Side-chain substitutions in a minibinder against molybdopterin-guanine dinucleotide biosynthesis protein B

Target, molybdopterin-guanine dinucleotide biosynthesis protein B from Sutcliffiella: MGGKMNIIQVVGYKNSGKTTLVEKIIRYFTKNGLQIGSIKHHGHGGKLESVEGTDSVRHQKAGALLSTVQGDGEVQLFAHGEEWSLAKIVQLYEFLNVRKVIIEGYKKEGYPKIVLIKNDNDLNMLDELSNIIAVICWDNVVFKNNNGIPTFYLEEDERFIHWLWEEVSKENE

Starting binder, 69 residues: MVQVEADGNDLYLRFSAEQLAASPKEIATILFGDPSDEGEREMRESLRENNPEVYELFMAALEDDDDDD

The two are predicted to dock like this:
């Protein structure tokens, strides 16, 4: 019963280029007529990542449980709840009939993953993650591709994005 | 386009005014989907206090199907 949802994660350590790559993928897919949603994970628990400076954080710090900010045809909604699991967010996209989703982060989840490697120390991540479909390396990385996983250098982003487009098209069923 | 950012108990949604106009009931249902849930009641009250005009929009959308006995 595999879902019709095509979900792909982009993972990597901080400053590995995740956000830039996700933005390029979204831009390419949107220009080619594909409706795509995105999910971005910030740190939580005892290791909170700072997201300071956004209007949403200012509302949160003021104690809002649910608030909106509107401007220029866009609505931003902040909700503080008991738990916003990835599964619930995916259900939101299904309800909105958005079938292609790119996730920035959530590396412990089991969706197909594109892994960014900024330096040789990051290579340990490949042993800890499941369902890796591609590896993208910065040009200073020495990576021996013994498993035949599709591998790209960061500067090959056009080639990578075209490859990804074809992979996503194959997964329509 | 819809964008979602999540941080544990916090959710940030970005969507267009067109998406809000097309699916206000569905969005409100996801946010307030169990009216017996105390946490969801607290979120409704927070929206009412912080953004009363948006509160009225969502509540009106949820009540459109409440017509006949």
């Amino acid at each position: 019963m595999g879902g019709k949802m095509n979900i792909i994660q982009v993972v990597g350590y901080k400053n590995s280029g995740k956000t830039t790559l996700v933005e390029k993928i979204i831009r390419y897919f949107t220009k080619n007529g594909l409706q795509i949603g995105s999910i971005k994970h910030h740190g939580h628990g005892g290791k909170l990542e700072s997201v300071e400076g956004t209007d949403s954080v200012r509302h949160q710090k003021a104690g809002a449980l649910l608030s909106t900010v509107q401007g220029d045809g866009e609505v931003q909604l902040f909700a503080h709840g008991e738990e916003w699991s990835l599964a619930k967010i995916v259900q939101l996209y299904e309800f909105l009939n958005v079938r292609k989703v790119i996730i920035e982060g959530y590396k412990k989840e089991g969706y197909p993953k594109i892994v960014l490697i900024k330096n040789d120390n990051d290579l340990n991540m490949l042993d800890e993650l499941s369902n890796i479909i591609a590896v993208i390396c910065w040009d200073n990385v020495v990576f021996k591709n013994n498993n035949g996983i599709p591998t790209f250098y960061l500067e090959e982003d056009e080639r990578f994005i075209h490859w990804l487009w074809e992979e996503v098209s194959k997964e329509n069923e | 386009m819809v964008q979602v950012e999540a941080d544990g108990n916090d959710l940030y949604l970005r969507f267009s005014a067109e998406q809000l106009a097309a699916s206000p009931k569905e969005i409100a249902t996801i946010l307030f989907g169990d009216p017996s849930d105390e946490g969801e009641r607290e979120m409704r009250e927070s929206l009412r206090e912080n953004n009363p005009e948006v509160y009225e929009l969502f509540m009106a959308a949820l009540e459109d199907d409440d017509d006949d006995d």

The site centered on two target strands. Binder strand 1 paired with the backbone of target S38 to H42, and strand 2 with that of target V75 to A79. Binder helix 2 rested against target L92 and F95, while helix 3 covered target L65 and L66. All structures and changes in binding came from computation, not from experiment. Each mutant was compared with the parent sequence, the best design at that point, and all substitutions were in the binder.

1. G8M+Y12W changed a loop glycine that grazed target W84 and a strand 2 tyrosine that lay against target S56 and F78 and hydrogen-bonded to Q60. The pair was predicted to impair binding. The mutant could not be placed reliably, so loss of the tyrosine hydroxyl or of glycine's flexibility remained only possible explanations.

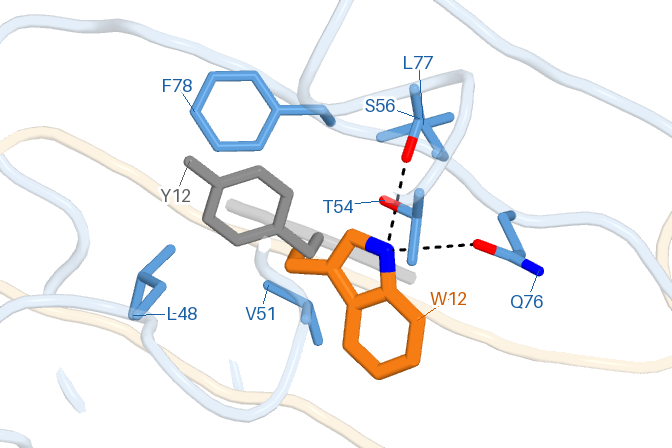
Y12W is shown near target S56, Q76 and F78, with the old side chain gray, the new one orange and target residues blue. The close-ups each come from a single predicted structure, whose polar contacts are dashed; the text goes by what most predictions agree on, which may be fewer bonds.

2. In V2M+Q19L, the original valine touched target Y93 and L96, while the glutamine had no lasting contact. The modelled interaction got weaker. No dependable binding mode emerged, although a flexible methionine may have supported strand 1 less well than a β-branched valine.

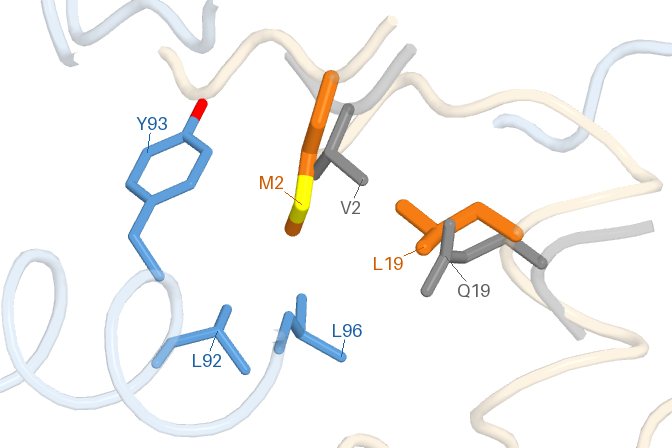
V2M+Q19L is shown with target L92, Y93 and L96.

3. F32M+S46A replaced a loop phenylalanine on target L66 and a helix 3 serine that hydrogen-bonded to the backbone of target L65 and L66. These substitutions were computed to be unfavorable. With the geometry of the complex uncertain, the cost of losing the ring could not be separated from that of losing the hydroxyl.

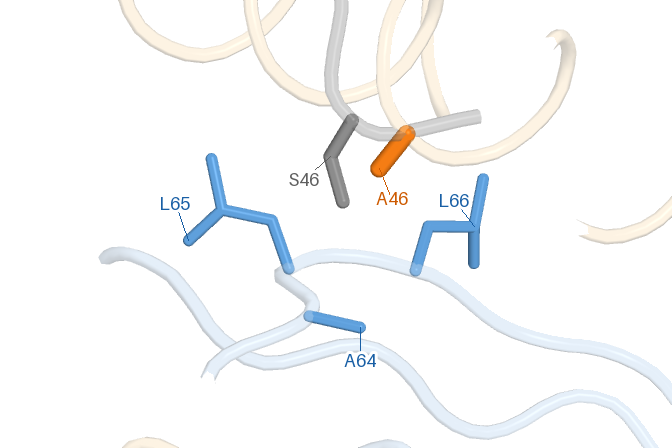
S46A appears beside target A64, L65 and L66.

4. L20F+S46A combined the same serine substitution with a change to the helix 1 leucine resting on target V75. Predicted binding was about the same, and the parent sequence was kept. F20 still met V75, while A46 touched target L65 without the serine's hydrogen bonds. New contacts elsewhere, including a salt bridge from binder E40 to target K88, may have compensated.

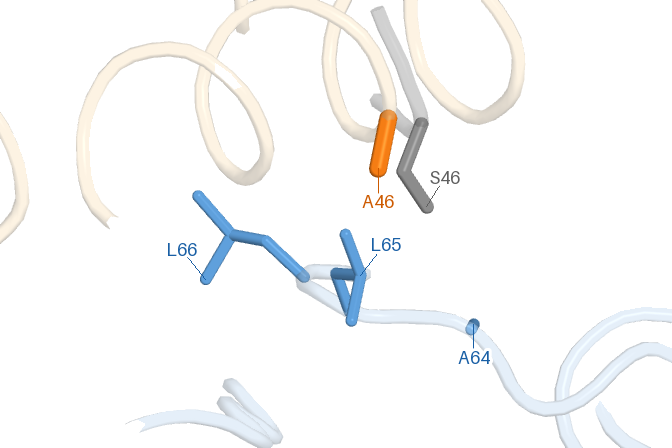
S46A is drawn against target residues A64 to L66.

5. F15M altered a strand 2 residue that met target V75 through both backbone and side chain. This substitution was expected to enhance affinity and was carried forward. M15 kept the backbone hydrogen bond but lost the packing, and binder N51 lost its contacts with target S67 and T68. The contacts did not explain the gain, though the ring may have been too bulky here.

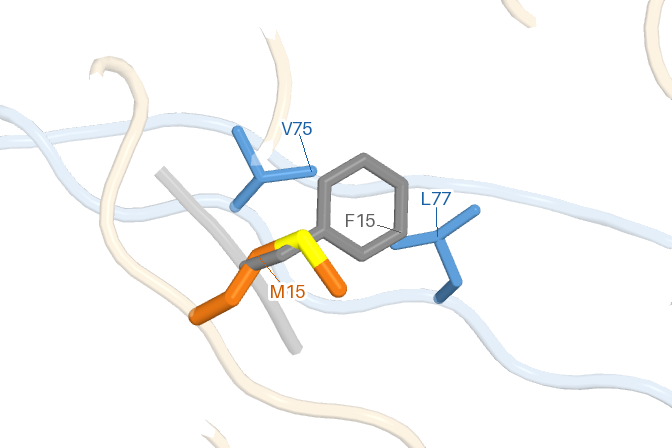
F15M is shown with target V75 and L77.

6. M15V+I30F changed that methionine, backbone-paired with target V75, and a helix 2 isoleucine then touching target W84, Q91, L92 and F95. The modelled interaction got stronger, and both substitutions entered the parent sequence. V15 restored packing against V75, and F30 lay among target W84, K88, L92 and F95. Valine suits strands, and an aromatic ring plausibly filled this largely nonpolar patch better, but neither effect was isolated.

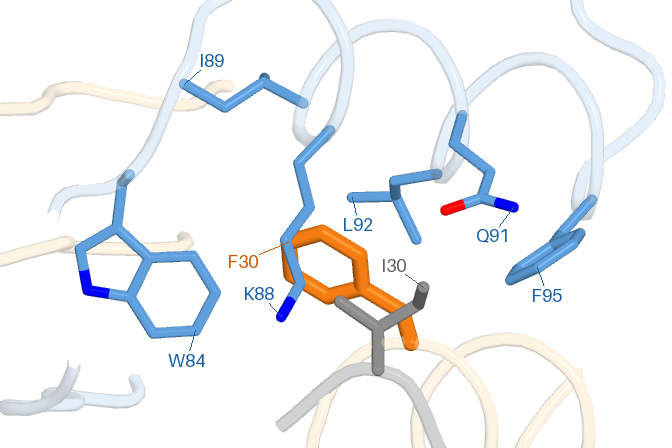
I30F is shown among target W84, K88, L92 and F95.

7. A6Y+D7N fell in strand 1, where the alanine paired with the backbone of target K40 and H42 and the aspartate leaned on H42. Little change in affinity was expected, so neither was retained. Y6 reached target I39, H41, W84 and I89 and hydrogen-bonded to Y106, while N7 bonded to the backbone of target G46. Binder Y12 lost its hold on target Q60 and F78, which may have offset these additions.

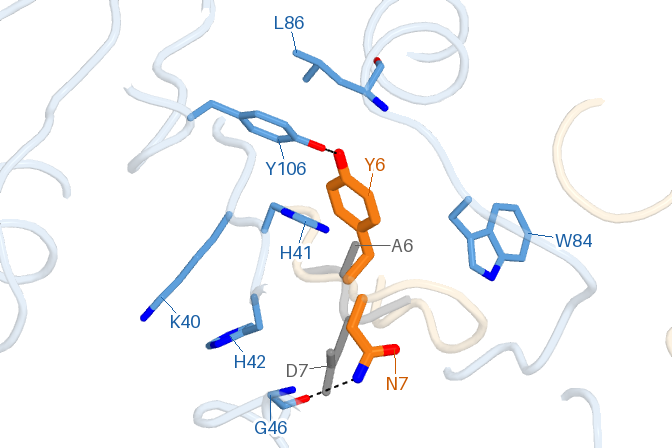
A6Y+D7N is drawn with target K40, H41, H42, G46, W84 and Y106.

8. A6G+A17R replaced the same strand-pairing alanine and a helix 1 alanine that sat against target G73 and bonded to its backbone. The mutant was predicted to destabilize the complex severely. Both positions kept their backbone bonds, and R17 added contacts with target Q70 and E74, but binder N9 and D10 lost hydrogen bonds to target W84 and Q60, respectively. Glycine may have loosened the strand, although a cost from arginine could not be excluded.

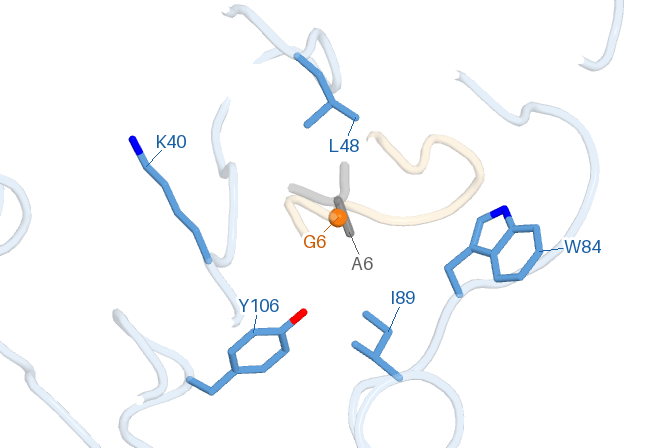
A6G appears with target K40, W84, I89 and Y106.

9. A17E+L20F changed the helix 1 residues lying on target G73 and V75. Together they were predicted to improve binding, and the mutant became the parent sequence. E17 kept the G73 contacts and also touched target E74, while F20 stayed on V75. Larger side chains may have covered this surface more fully, but the contacts did not show which mattered.

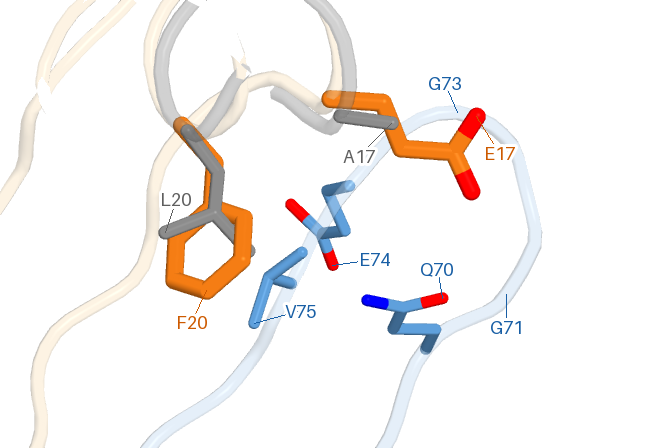
A17E+L20F is shown beside target G73, E74 and V75.

10. E17A+M43L removed the glutamate next to target G73 and E74 and a helix 3 methionine touching target L66 and W84. The result was computed to be roughly neutral, leaving the parent sequence unchanged. A17 lost the E74 contact, and L43 added one with target L65. Either the glutamate contributed little or the two effects cancelled.

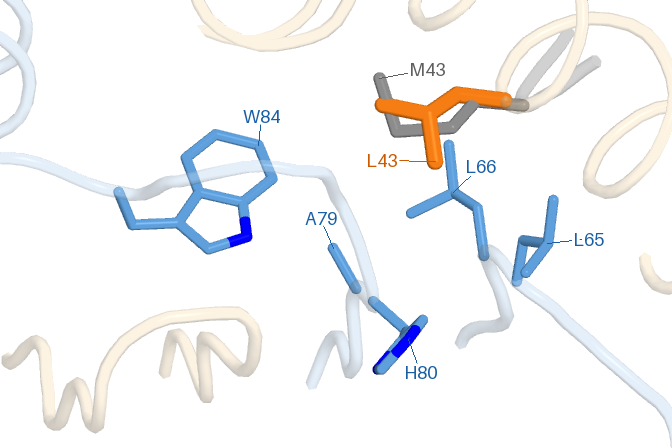
M43L is drawn with target L65, L66 and W84.

11. In E5Y+L13A, the original glutamate lay against target K40 and hydrogen-bonded to H42 and S50, while the strand 2 leucine paired with and packed against target L77. A large reduction in affinity was expected. No trustworthy structure was obtained. Disrupted polar contacts on strand 1 and a cavity beside L77 were both plausible causes.

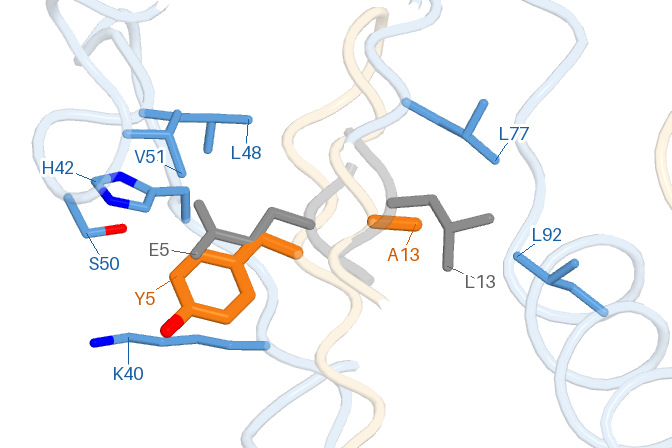
E5Y+L13A is shown with target K40, H42, S50 and L77.

12. A6Y+E26V changed the alanine paired with target K40 and H42 and a helix 2 glutamate lying on target F95 and L96. This combination was computed to be unfavorable. Y6 again made broad contacts and V26 kept both neighbors, but binder T29 and F30 lost contact with F95. Because A6Y had been tolerated in mutant 7, a disturbance of helix 2 by valine, a poor helix former, seemed the likelier cause.

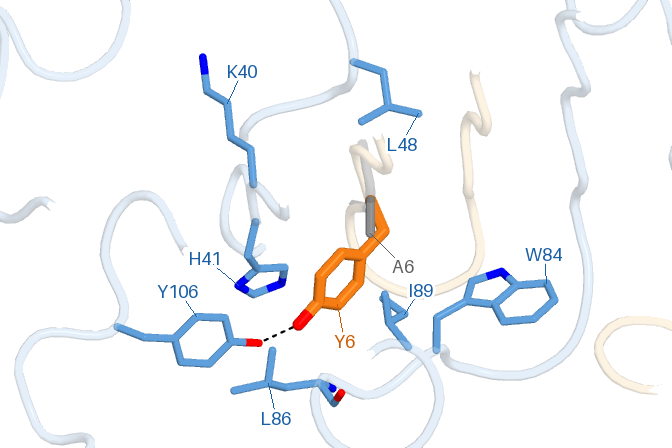
A6Y appears among target K40, H41, W84, L86, I89 and Y106.

13. A6E+E26H replaced the same two residues, on target K40 and H42 and on target F95 and L96, respectively. The modelled interaction weakened. E6 hydrogen-bonded to target H41 and Y106, but H26 lost L96 and binder T29 lost F95. Poorer helix 2 packing or partial burial of the new charge may have outweighed the added bonds.

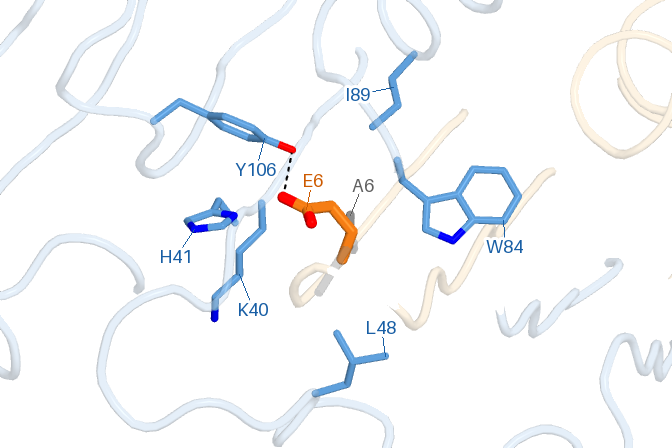
A6E is drawn near target K40, H41 and Y106.

14. L11A+F32Y altered a strand 2 leucine nestled against target W84 and I89 and the phenylalanine on target L66. The pair was predicted to impair binding greatly. The binder's position was left unresolved. Alanine probably left a hydrophobic gap, and a hydroxyl near L66 may have added to the cost.

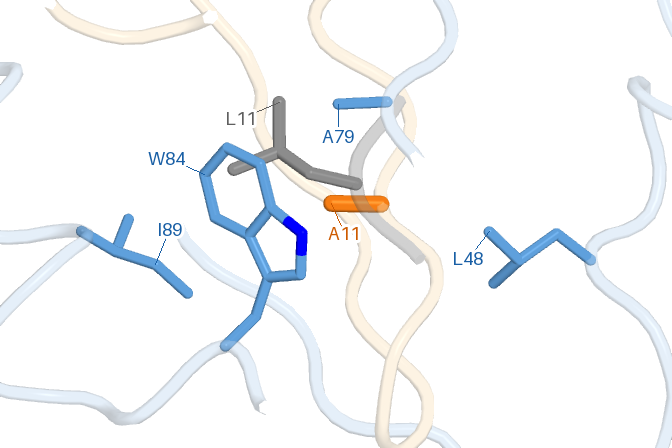
L11A is shown with target A79, W84 and I89.

15. D7S+L11R replaced the aspartate beside target H42 and the same leucine on target W84 and I89. It was computed to be highly unfavorable. No reliable complex was found, but arginine would be poorly suited to such nonpolar surroundings. Together with mutant 14, this suggested a need for hydrophobic bulk at position 11, though neither tested it alone.

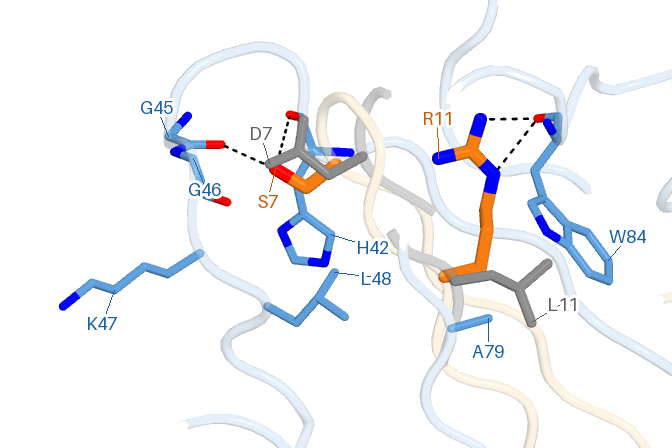
D7S+L11R appears with target H42, L48, A79 and W84.

16. S46V+L47M changed the helix 3 serine bonded to the backbone of target L65 and L66 and the adjacent leucine resting on L66. The modelled interaction became much weaker. V46 touched target H59 instead, M47 had no persistent contact, and helix 2 lost packing against target F95 and L96. Since the serine hydroxyl had been dispensable in mutant 4, displacement of the helices by valine's branching or the leucine's replacement seemed more likely than lost hydrogen bonds alone.

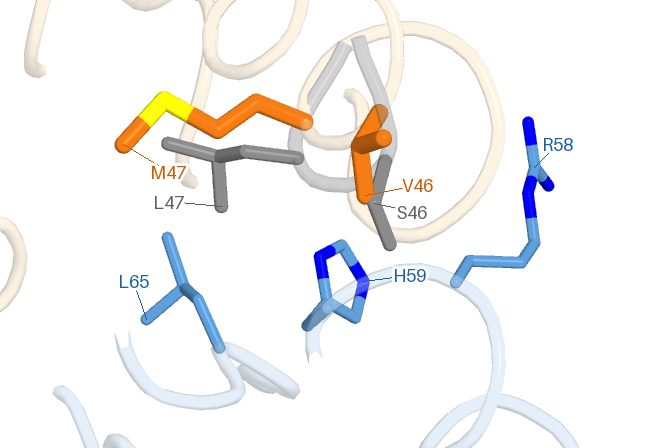
S46V+L47M is shown near target R58, H59 and L65, with the old binder superimposed on the new pose.

17. I27T replaced a helix 2 isoleucine that made no consistent contact with the target. This single substitution was predicted to destabilize the complex markedly. T27 only brushed target L77, while binder E26, T29 and N50 lost contacts with target L96, F95 and L66, respectively. The isoleucine probably braced the binder's own core, a role that the smaller, polar threonine would fill poorly.

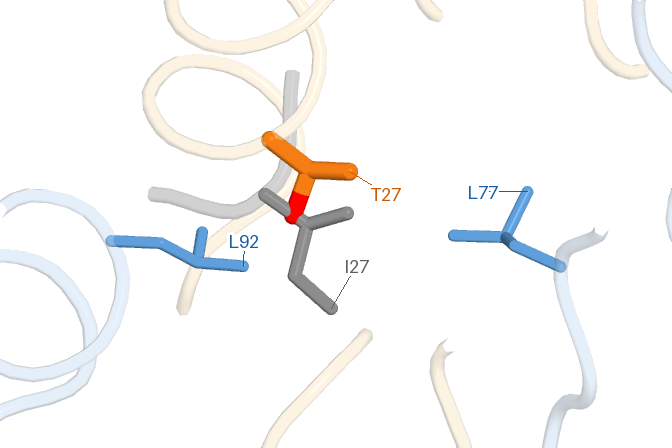
I27T is drawn with target L77 and L92.

The best design was mutant 9, which carried F15V+A17E+L20F+I30F relative to the start. It was predicted to bind far better than the starting design, and its interface was modelled with confidence.

Final binder: MVQVEADGNDLYLRVSEEQFAASPKEIATFLFGDPSDEGEREMRESLRENNPEVYELFMAALEDDDDDD

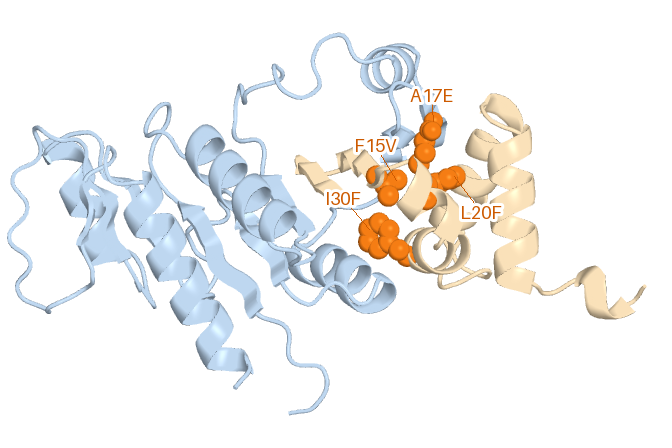
The whole final complex is shown with the target pale blue, the binder pale orange and side chains that differ from the start as orange spheres.

Overall, the predictions favored a binder that paired two strands with the target backbone and covered the neighboring nonpolar surfaces. In the strands, this meant keeping V2 on target Y93 and L96, L11 on target W84 and I89, L13 on target L77, and the hydrogen-bonding E5 and Y12, with something smaller than phenylalanine at position 15. In the helical region, the favored design placed F20 on target V75, F30 among target W84, L92 and F95, E26 beside target F95 and L96, and F32, S46 and L47 around target L66. Glutamate and alanine both appeared acceptable at position 17.

The predictions disfavored a smaller polar residue in place of I27, as well as mutants that shortened L11 or L13, put a charge at position 11 or glycine at position 6, or loosened helix 2 from target F95. Extra contacts from larger residues at position 6 came with no predicted gain. Only positions 15 and 27 were changed alone, so the other preferences remained inferences from paired substitutions.